# Side-chain choices for a minibinder against an ANTAR domain-containing protein

The target is an ANTAR domain-containing protein from Pseudomonadota, and the sequence used here may cover only one domain of it.

Target sequence: MANDAQERVAGRVQRSTSSLLRNLRTLRTMVFHPKDTDGEVLTEQLKRIGCQVILMWPPLPEIPDTVDVVFCAVRPDHAANQCGWMGPDPDVPIIALVNYENPTVLDAALQMGALTVLAAPVRSSGILSSLAVAKHLYEERREMRRRIDRLQQKLQSANDVSQAKAILVRTRNVSDEEAYRIIREQAMSKRVATEDIARSIIQADGVLSYVRK

Starting binder, 66 residues: SRRGGGEDAEADRRRLRIMHKLAEILFALQALLQRLRDAGDDPEAERRVEFLIDVINELRDILAAM

In silico complex, binder last:
Amino acid sequence: MANDAQERVAGRVQRSTSSLLRNLRTLRTMVFHPKDTDGEVLTEQLKRIGCQVILMWPPLPEIPDTVDVVFCAVRPDHAANQCGWMGPDPDVPIIALVNYENPTVLDAALQMGALTVLAAPVRSSGILSSLAVAKHLYEERREMRRRIDRLQQKLQSANDVSQAKAILVRTRNVSDEEAYRIIREQAMSKRVATEDIARSIIQADGVLSYVRK
Amino acid sequence: SRRGGGEDAEADRRRLRIMHKLAEILFALQALLQRLRDAGDDPEAERRVEFLIDVINELRDILAAM
Repeated sequence: MANDAQERVAGRVQRSTSSLLRNLRTLRTMVFHPKDTDGEVLTEQLKRIGCQVILMWPPLPEIPDTVDVVFCAVRPDHAANQCGWMGPDPDVPIIALVNYENPTVLDAALQMGALTVLAAPVRSSGILSSLAVAKHLYEERREMRRRIDRLQQKLQSANDVSQAKAILVRTRNVSDEEAYRIIREQAMSKRVATEDIARSIIQADGVLSYVRK
Repeated sequence: SRRGGGEDAEADRRRLRIMHKLAEILFALQALLQRLRDAGDDPEAERRVEFLIDVINELRDILAAM
């Protein structure tokens, strides 16, 4: 009896438990599904993986900040729009739970902001796959969003610096390169970013242009 | 128009706030249970936390049925 249990455990370990899987064992998961056979099977399989699991129905408008992943049943008669954690850029990775994969159900899953779907009947390999994919995609999308936001901020800052340089060229009769050097020197002296100096020059020019006459 | 009177909408908001609090408590209790299991030195505390989790799950079921 003990040898059979040890062999089964050893076989599962030898069949390539990934480091990603080990990281999944600390996840706090919230499952929005009716408390029926399918909901209970999913909950038990998540517990066997090692996740913390809370089963609830219906979906809450808000969820605890500590939730790492949401599994959410697609029910067209429930207003997903009233859930603040759903939408085109959700604050949590979402896995849609579907009974049927027809276009209406799949569209609802996309509108929810789901990164992947998990079809009934639920198997442990499908759960692991959906968790791994959803968490990876969510992290990639969040990093890409941060990169886009930083690039957009840099573009705005470059526009401000360009405008401030034009003001200095006009008002100080200096070259474009000298105008930039002035902005950089002021930023270093005041220990602020160059865009802060640029915005100050733009604001000052607006005031001076207004009152100069 | 809106569903029912203002008292119905307020009762629904209270119910959902309570369910949100139950979710927070359940995550905290599950974390505590995991720490107790990892330590392995207090099986009575494990049983008490498991009982509290069962009670909170029952409350969640009652609220969900309302």

The site spans target strands carrying Q52, I54 and M56, along with neighbouring loops that include K35 and P64. The binder lays helix 1 across this surface, with a smaller contribution from helix 2. All structures and outcomes here are predictions, and none comes from a binding measurement. Each trial alters the best design so far, called the reference, and is judged against it.

Trial 1. Problem: What happens when L16F in helix 1 is paired with A64R in helix 2? Solution: The pair is predicted to impair binding and is dropped. In the reference, binder L16 rests on target P61, and binder A64 grazes target W57. The variant cannot be placed reliably on the target. Either larger side chain might fit poorly, but their effects cannot be separated.

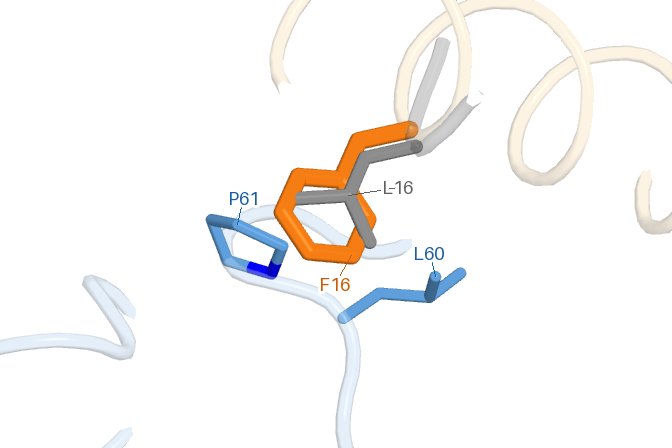
L16F beside target L60 and P61, with the old side chain gray, the new one orange and target residues blue. Each close-up shows one of several predicted models, with close polar atoms joined by dashes; the text follows the consensus of the predictions, so the two can differ.

Trial 2. Problem: Does E7D, which shortens an acidic side chain early in helix 1, matter? Solution: The prediction hardly moves, and the reference stays. Neither glutamate nor aspartate makes a lasting contact with the target, so length probably counts for little here.

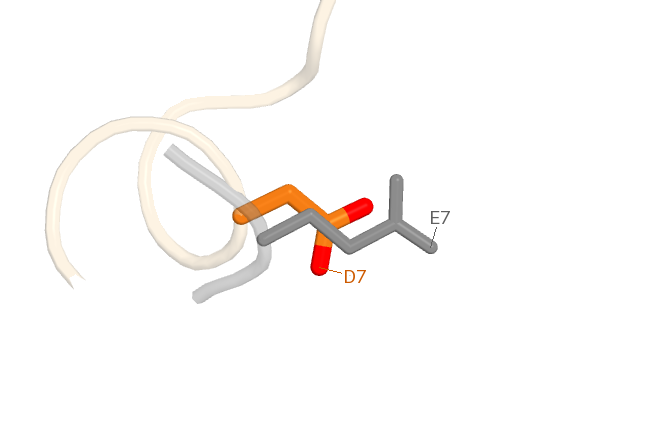
E7D, with no target residue near enough to be drawn.

Trial 3. Problem: What does A23G do in helix 1? Solution: It is predicted to destabilize the complex severely, so alanine stays. The methyl group of binder A23 sits against target M56 and P64, whereas the glycine variant has no dependable docked arrangement. Glycine removes that nonpolar contact and also tends to loosen helices, and either effect could contribute.

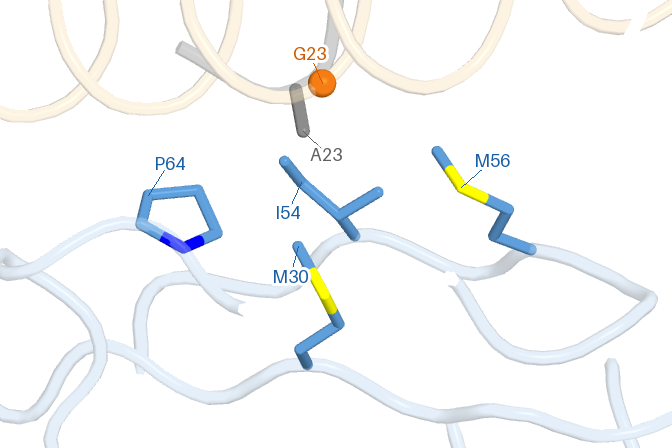
A23G among target M30, I54, M56 and P64.

Trial 4. Problem: How does the helix 1 substitution M19R fare? Solution: It comes out far behind in the prediction and is discarded. Binder M19 lies against target M56, and with arginine the model finds no convincing placement. A likely reason is the cost of pushing a charged group onto a nonpolar patch.

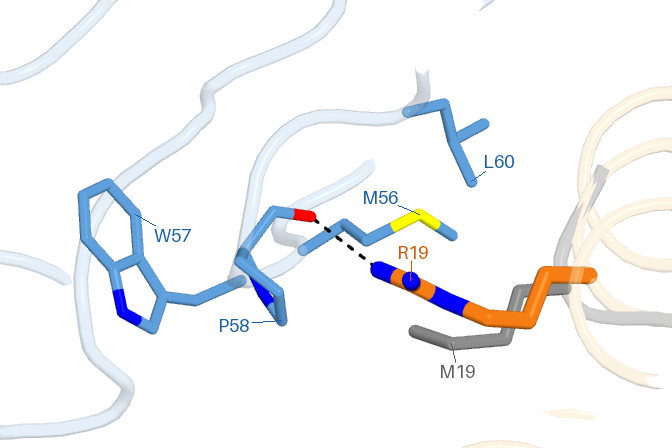
M19R near target M56, W57, P58 and L60.

Trial 5. Problem: What follows from enlarging an aromatic ring in helix 1 with F27W? Solution: Predicted binding is about the same, and phenylalanine stays. Binder F27 contacts target R28, T29, I54 and V67. Tryptophan keeps R28 and I54, exchanges the others for Q52 and V53, and hydrogen bonds to target T66. Meanwhile binder L16 shifts from target P61 to E62, and binder A23 and E24 lose target P64. The gains and losses appear to cancel.

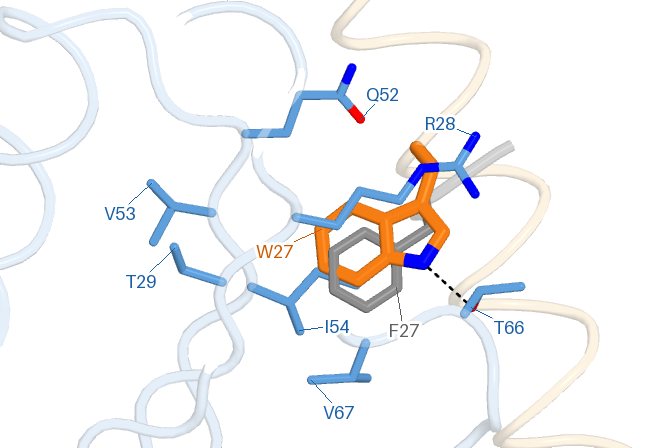
F27W with target R28, T29, Q52, V53, I54, T66 and V67.

Trial 6. Problem: What is the effect of E24R, a charge reversal in helix 1? Solution: The variant draws level in the prediction and is not adopted. Both side chains lean on target P64, although binder H20 loses its hydrogen bond to the backbone of target E62. Contact with a proline probably depends little on the sign of the charge.

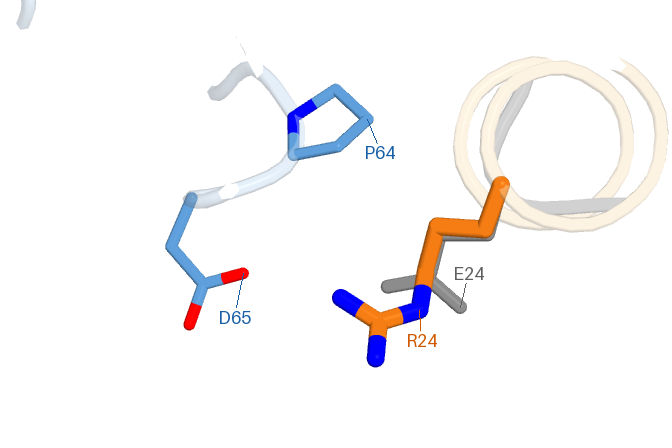
E24R next to target P64 and D65.

Trial 7. Problem: How does the complex respond to A23I in helix 1? Solution: The modelled interface improves greatly, and this variant becomes the reference. Alanine touches target M56 and P64, while isoleucine keeps P64 and reaches M30 and I54 in place of M56. Elsewhere, binder L16 gains target L60, and binder L63 gains target M56. Binder R60 leaves target K35, L55 and M56 and approaches target K47. The order of glycine, alanine and isoleucine suggests a hydrophobic hollow that rewards fuller occupation.

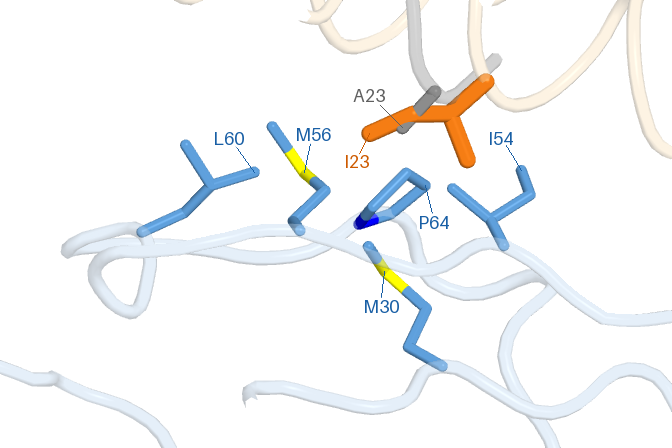
A23I among target M30, I54, M56, L60 and P64.

Trial 8. Problem: What comes of L26N, which puts a polar amide into helix 1? Solution: It is predicted to improve binding and is carried forward. Leucine and asparagine both contact target I54, so the local contacts do not explain the result. Farther away, binder D61 forms a salt bridge with target K35, and binder R60 returns to target M56, near K35 rather than K47. The contacts just gained by binder L16 and L63 disappear. A small shift in seating may be involved.

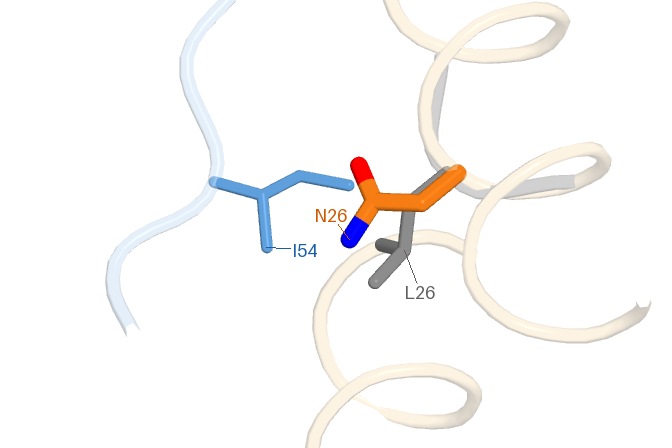
L26N beside target I54.

Trial 9. Problem: Does the shorter acid of E24D change anything in helix 1? Solution: Predicted stability is essentially unchanged, so glutamate remains. Contact with target P64 gives way to a hydrogen bond with target T66, apparently an even exchange along this loop.

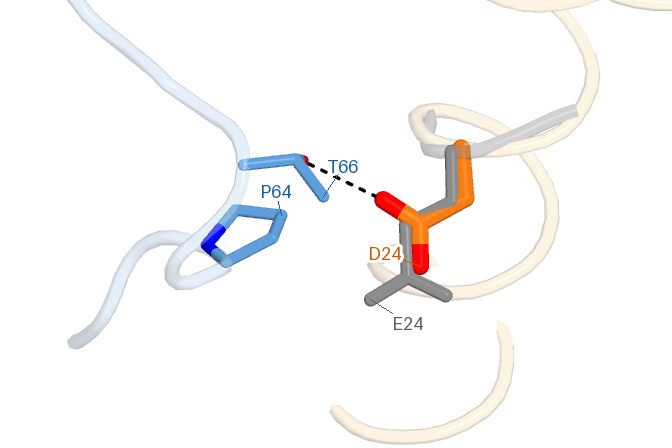
E24D with target P64 and T66.

Trial 10. Problem: What if E24D is combined with R60L in helix 2? Solution: The modelled interface deteriorates sharply, and the reference holds. Beforehand, binder E24 touches target P64, and binder R60 lies on target M56 near the similarly charged K35. The variant yields no trustworthy pose for comparison. E24D alone is neutral, which points to R60L in this sequence context, possibly through its pairing with D24.

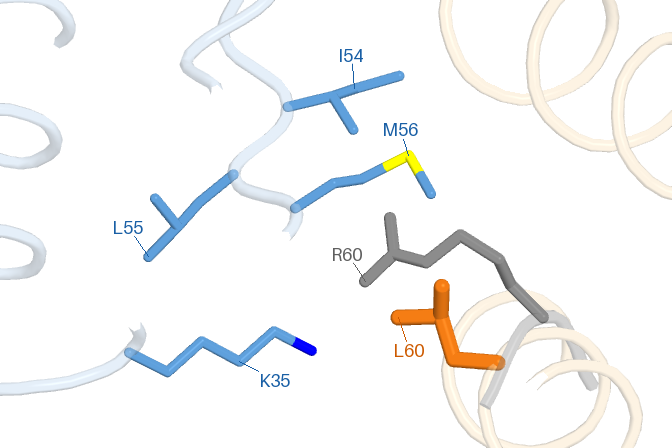
R60L with target K35, I54, L55 and M56, the variant being laid onto the earlier design's pose.

Trial 11. Problem: How do the helix 2 neighbours L59I and R60L behave together? Solution: They are predicted to stabilize the complex, and both enter the reference. Binder position 59 has no persistent target contact with either side chain. Leucine at binder position 60 retains target M56 while removing a positive charge near target K35, and binder M19 and I23 gain contact with M56 too. Less repulsion and closer nonpolar packing are plausible reasons. Yet R60L also features in the large loss of trial 10, so its effect seems to depend on context, and the credit belongs to the pair.

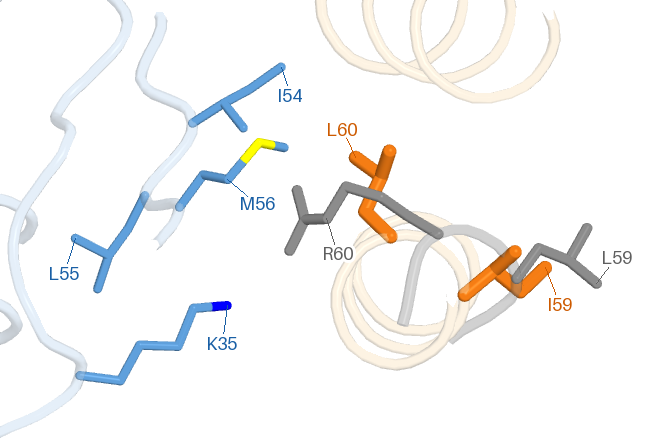
R60L and L59I with target K35, I54, L55 and M56.

Trial 12. Problem: Where do Q30A in helix 1 and D61M in helix 2 leave the design? Solution: It falls far behind in the prediction, and neither is kept. Binder Q30 lies against target Q52 and hydrogen bonds to the backbone of V53, which alanine only brushes. Methionine at binder position 61 trades the salt bridge with target K35 for contact with target P58. A salt bridge between binder D38 and target R25 also disappears. Losing these polar links probably matters, but neither substitution is isolated.

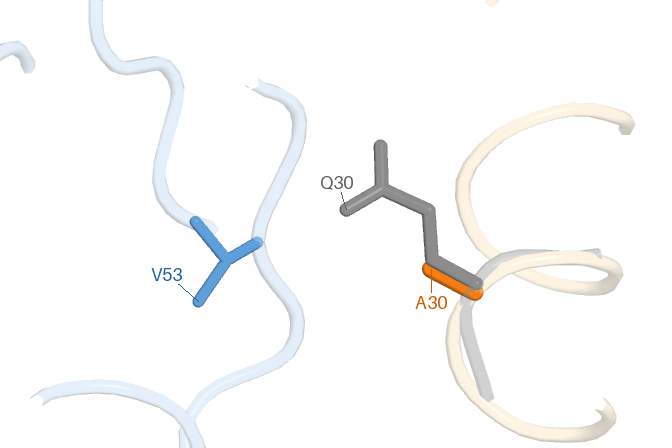
Q30A beside target V53, with the old binder laid onto the new pose.

Trial 13. Problem: What does D61H do by itself in helix 2? Solution: The modelled interface is about as good as before, and aspartate stays. Histidine rests against target K35 instead of forming a salt bridge, which suggests that this charge pair is replaceable.

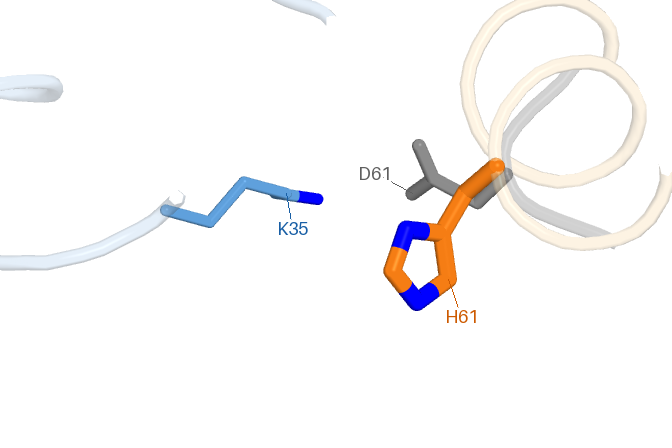
D61H next to target K35.

Trial 14. Problem: What results from making E24M and Q34Y together in helix 1? Solution: Predicted binding is little changed, and the pair is not retained. Binder E24 now sits against target T66, which methionine only skims. Binder Q34 contacts target R25 and hydrogen bonds to the backbone of G50. Tyrosine keeps both interactions, packs against target G50 and C51, and adds backbone hydrogen bonds to target K47 and C51. A richer set of contacts need not bring a net gain.

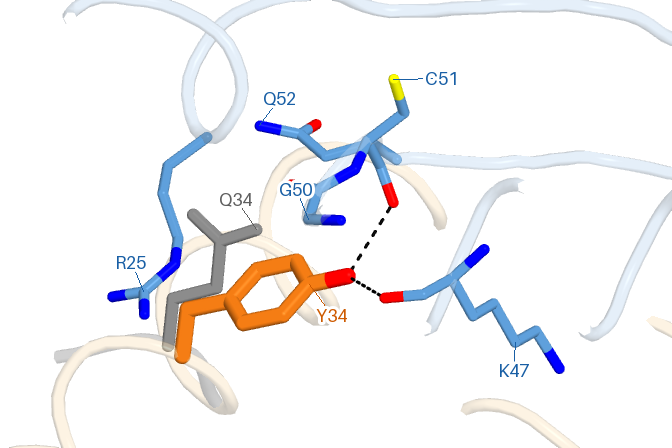
Q34Y with target R25, K47, G50, C51 and Q52.

Trial 15. Problem: How does Q34R in helix 1 compare? Solution: It comes out roughly even in the prediction, leaving glutamine in place. Arginine still touches target R25, but it loses the backbone hydrogen bond to target G50 and brings like charges together. The contacts do not explain why this costs so little.

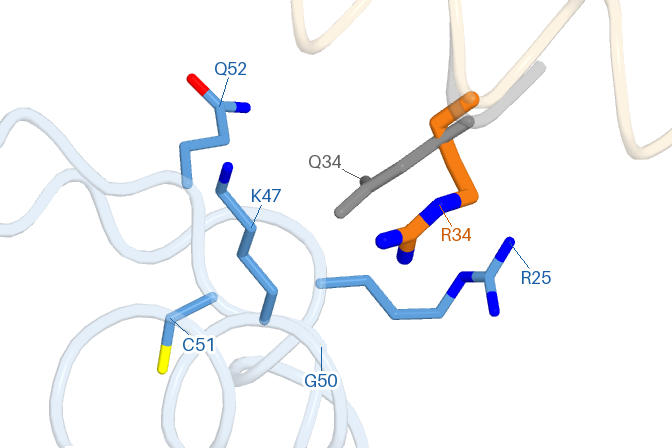
Q34R with target R25, K47, G50, C51 and Q52.

Trial 16. Problem: What do K21A and E24R do jointly in helix 1? Solution: The complex is predicted to be about as stable, so the reference stands. Binder position 21 has no sustained target contact before or after, and arginine at position 24 meets target T66 as glutamate does. Neither original charge seems essential.

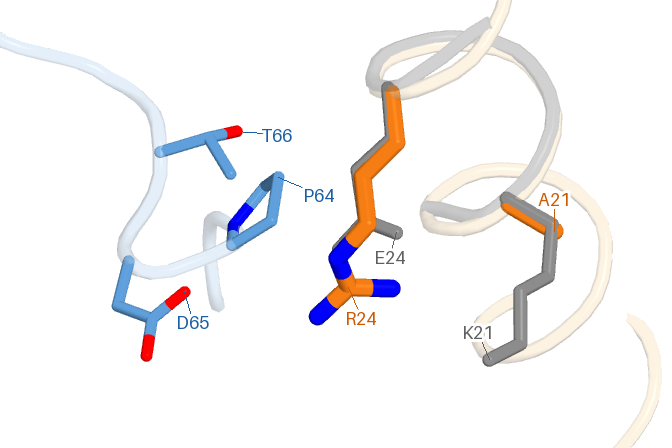
E24R and K21A with target P64, D65 and T66.

Trial 17. Problem: What happens when D61W places a large ring on helix 2? Solution: The prediction shows no clear difference, and aspartate is kept. Tryptophan gives up the salt bridge, spreads over target K35, L55, M56 and W57, and hydrogen bonds to the backbone of L55. The broader contact may simply offset the lost charge pair and the cost of fitting a bulky ring.

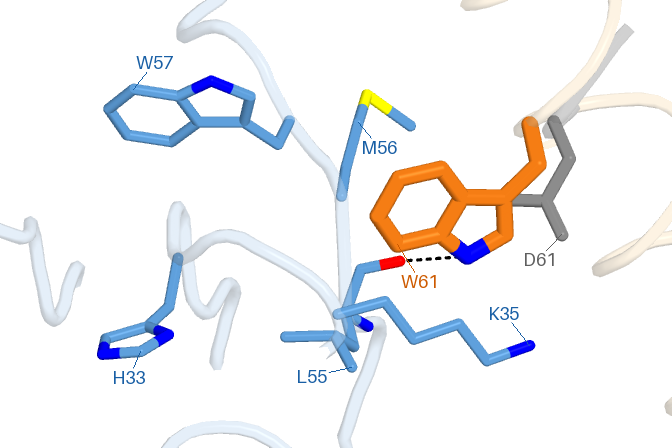
D61W among target H33, K35, L55, M56 and W57.

Trial 18. Problem: Does A31L in helix 1 alter the outcome? Solution: Predicted binding stays about level, and alanine remains. Alanine makes glancing contact with target Q52, and leucine only grazes target R25 and Q52. The added bulk apparently finds no hollow to fill.

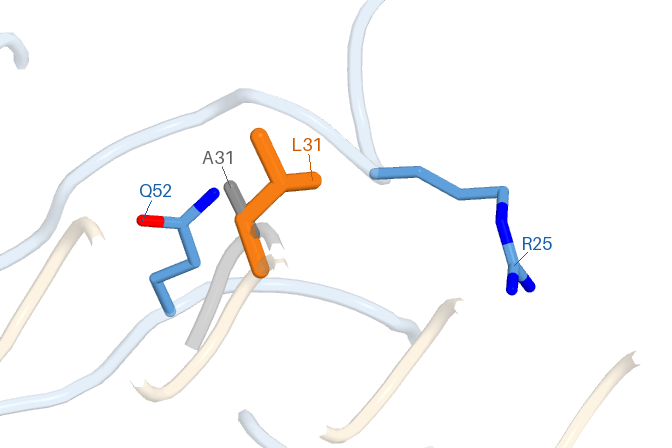
A31L near target R25 and Q52.

The best design overall is the one from trial 11. It carries A23I, L26N, L59I and R60L, has a confidently modelled interface, and comes out far ahead of the start in the prediction.

Final binder: SRRGGGEDAEADRRRLRIMHKLIEINFALQALLQRLRDAGDDPEAERRVEFLIDVINEILDILAAM

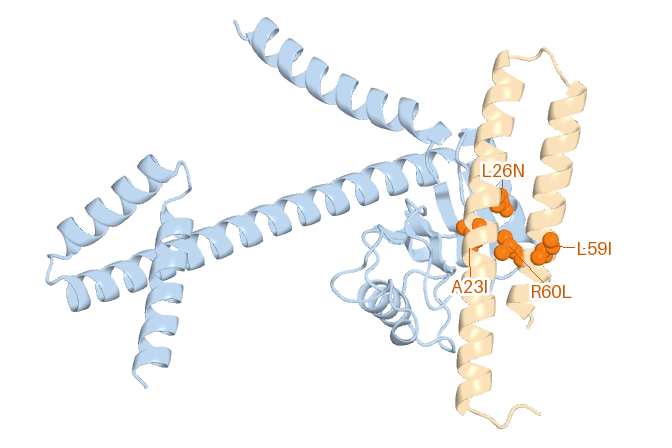
The whole final complex, with the target pale blue, the binder pale orange and side chains that differ from the start as orange spheres.

For this target, the predictions favor a nonpolar centre on helix 1. The clearest preference is for isoleucine at binder position 23, against target M30, I54, M56 and P64. Beside it, binder M19 covers target M56 and L60, while binder L16 and H20 follow the target loop from L60 to P64, with H20 bonding to the backbone of E62. Either aromatic side chain tried at binder position 27 serves over target R28 and I54, and asparagine is preferred to leucine at position 26. On helix 2, leucine at position 60 is favored against target M56 when accompanied by binder I59.

Around that centre, the predictions favor keeping the polar links from binder Q30 to the backbone of target V53 and from binder D38 to target R25, although neither is tested alone. Binder positions 24, 31, 34 and 61 accept varied side chains without clear gain. The changes to avoid are glycine at 23, arginine at 19, and the pairs L16F with A64R, E24D with R60L, and Q30A with D61M.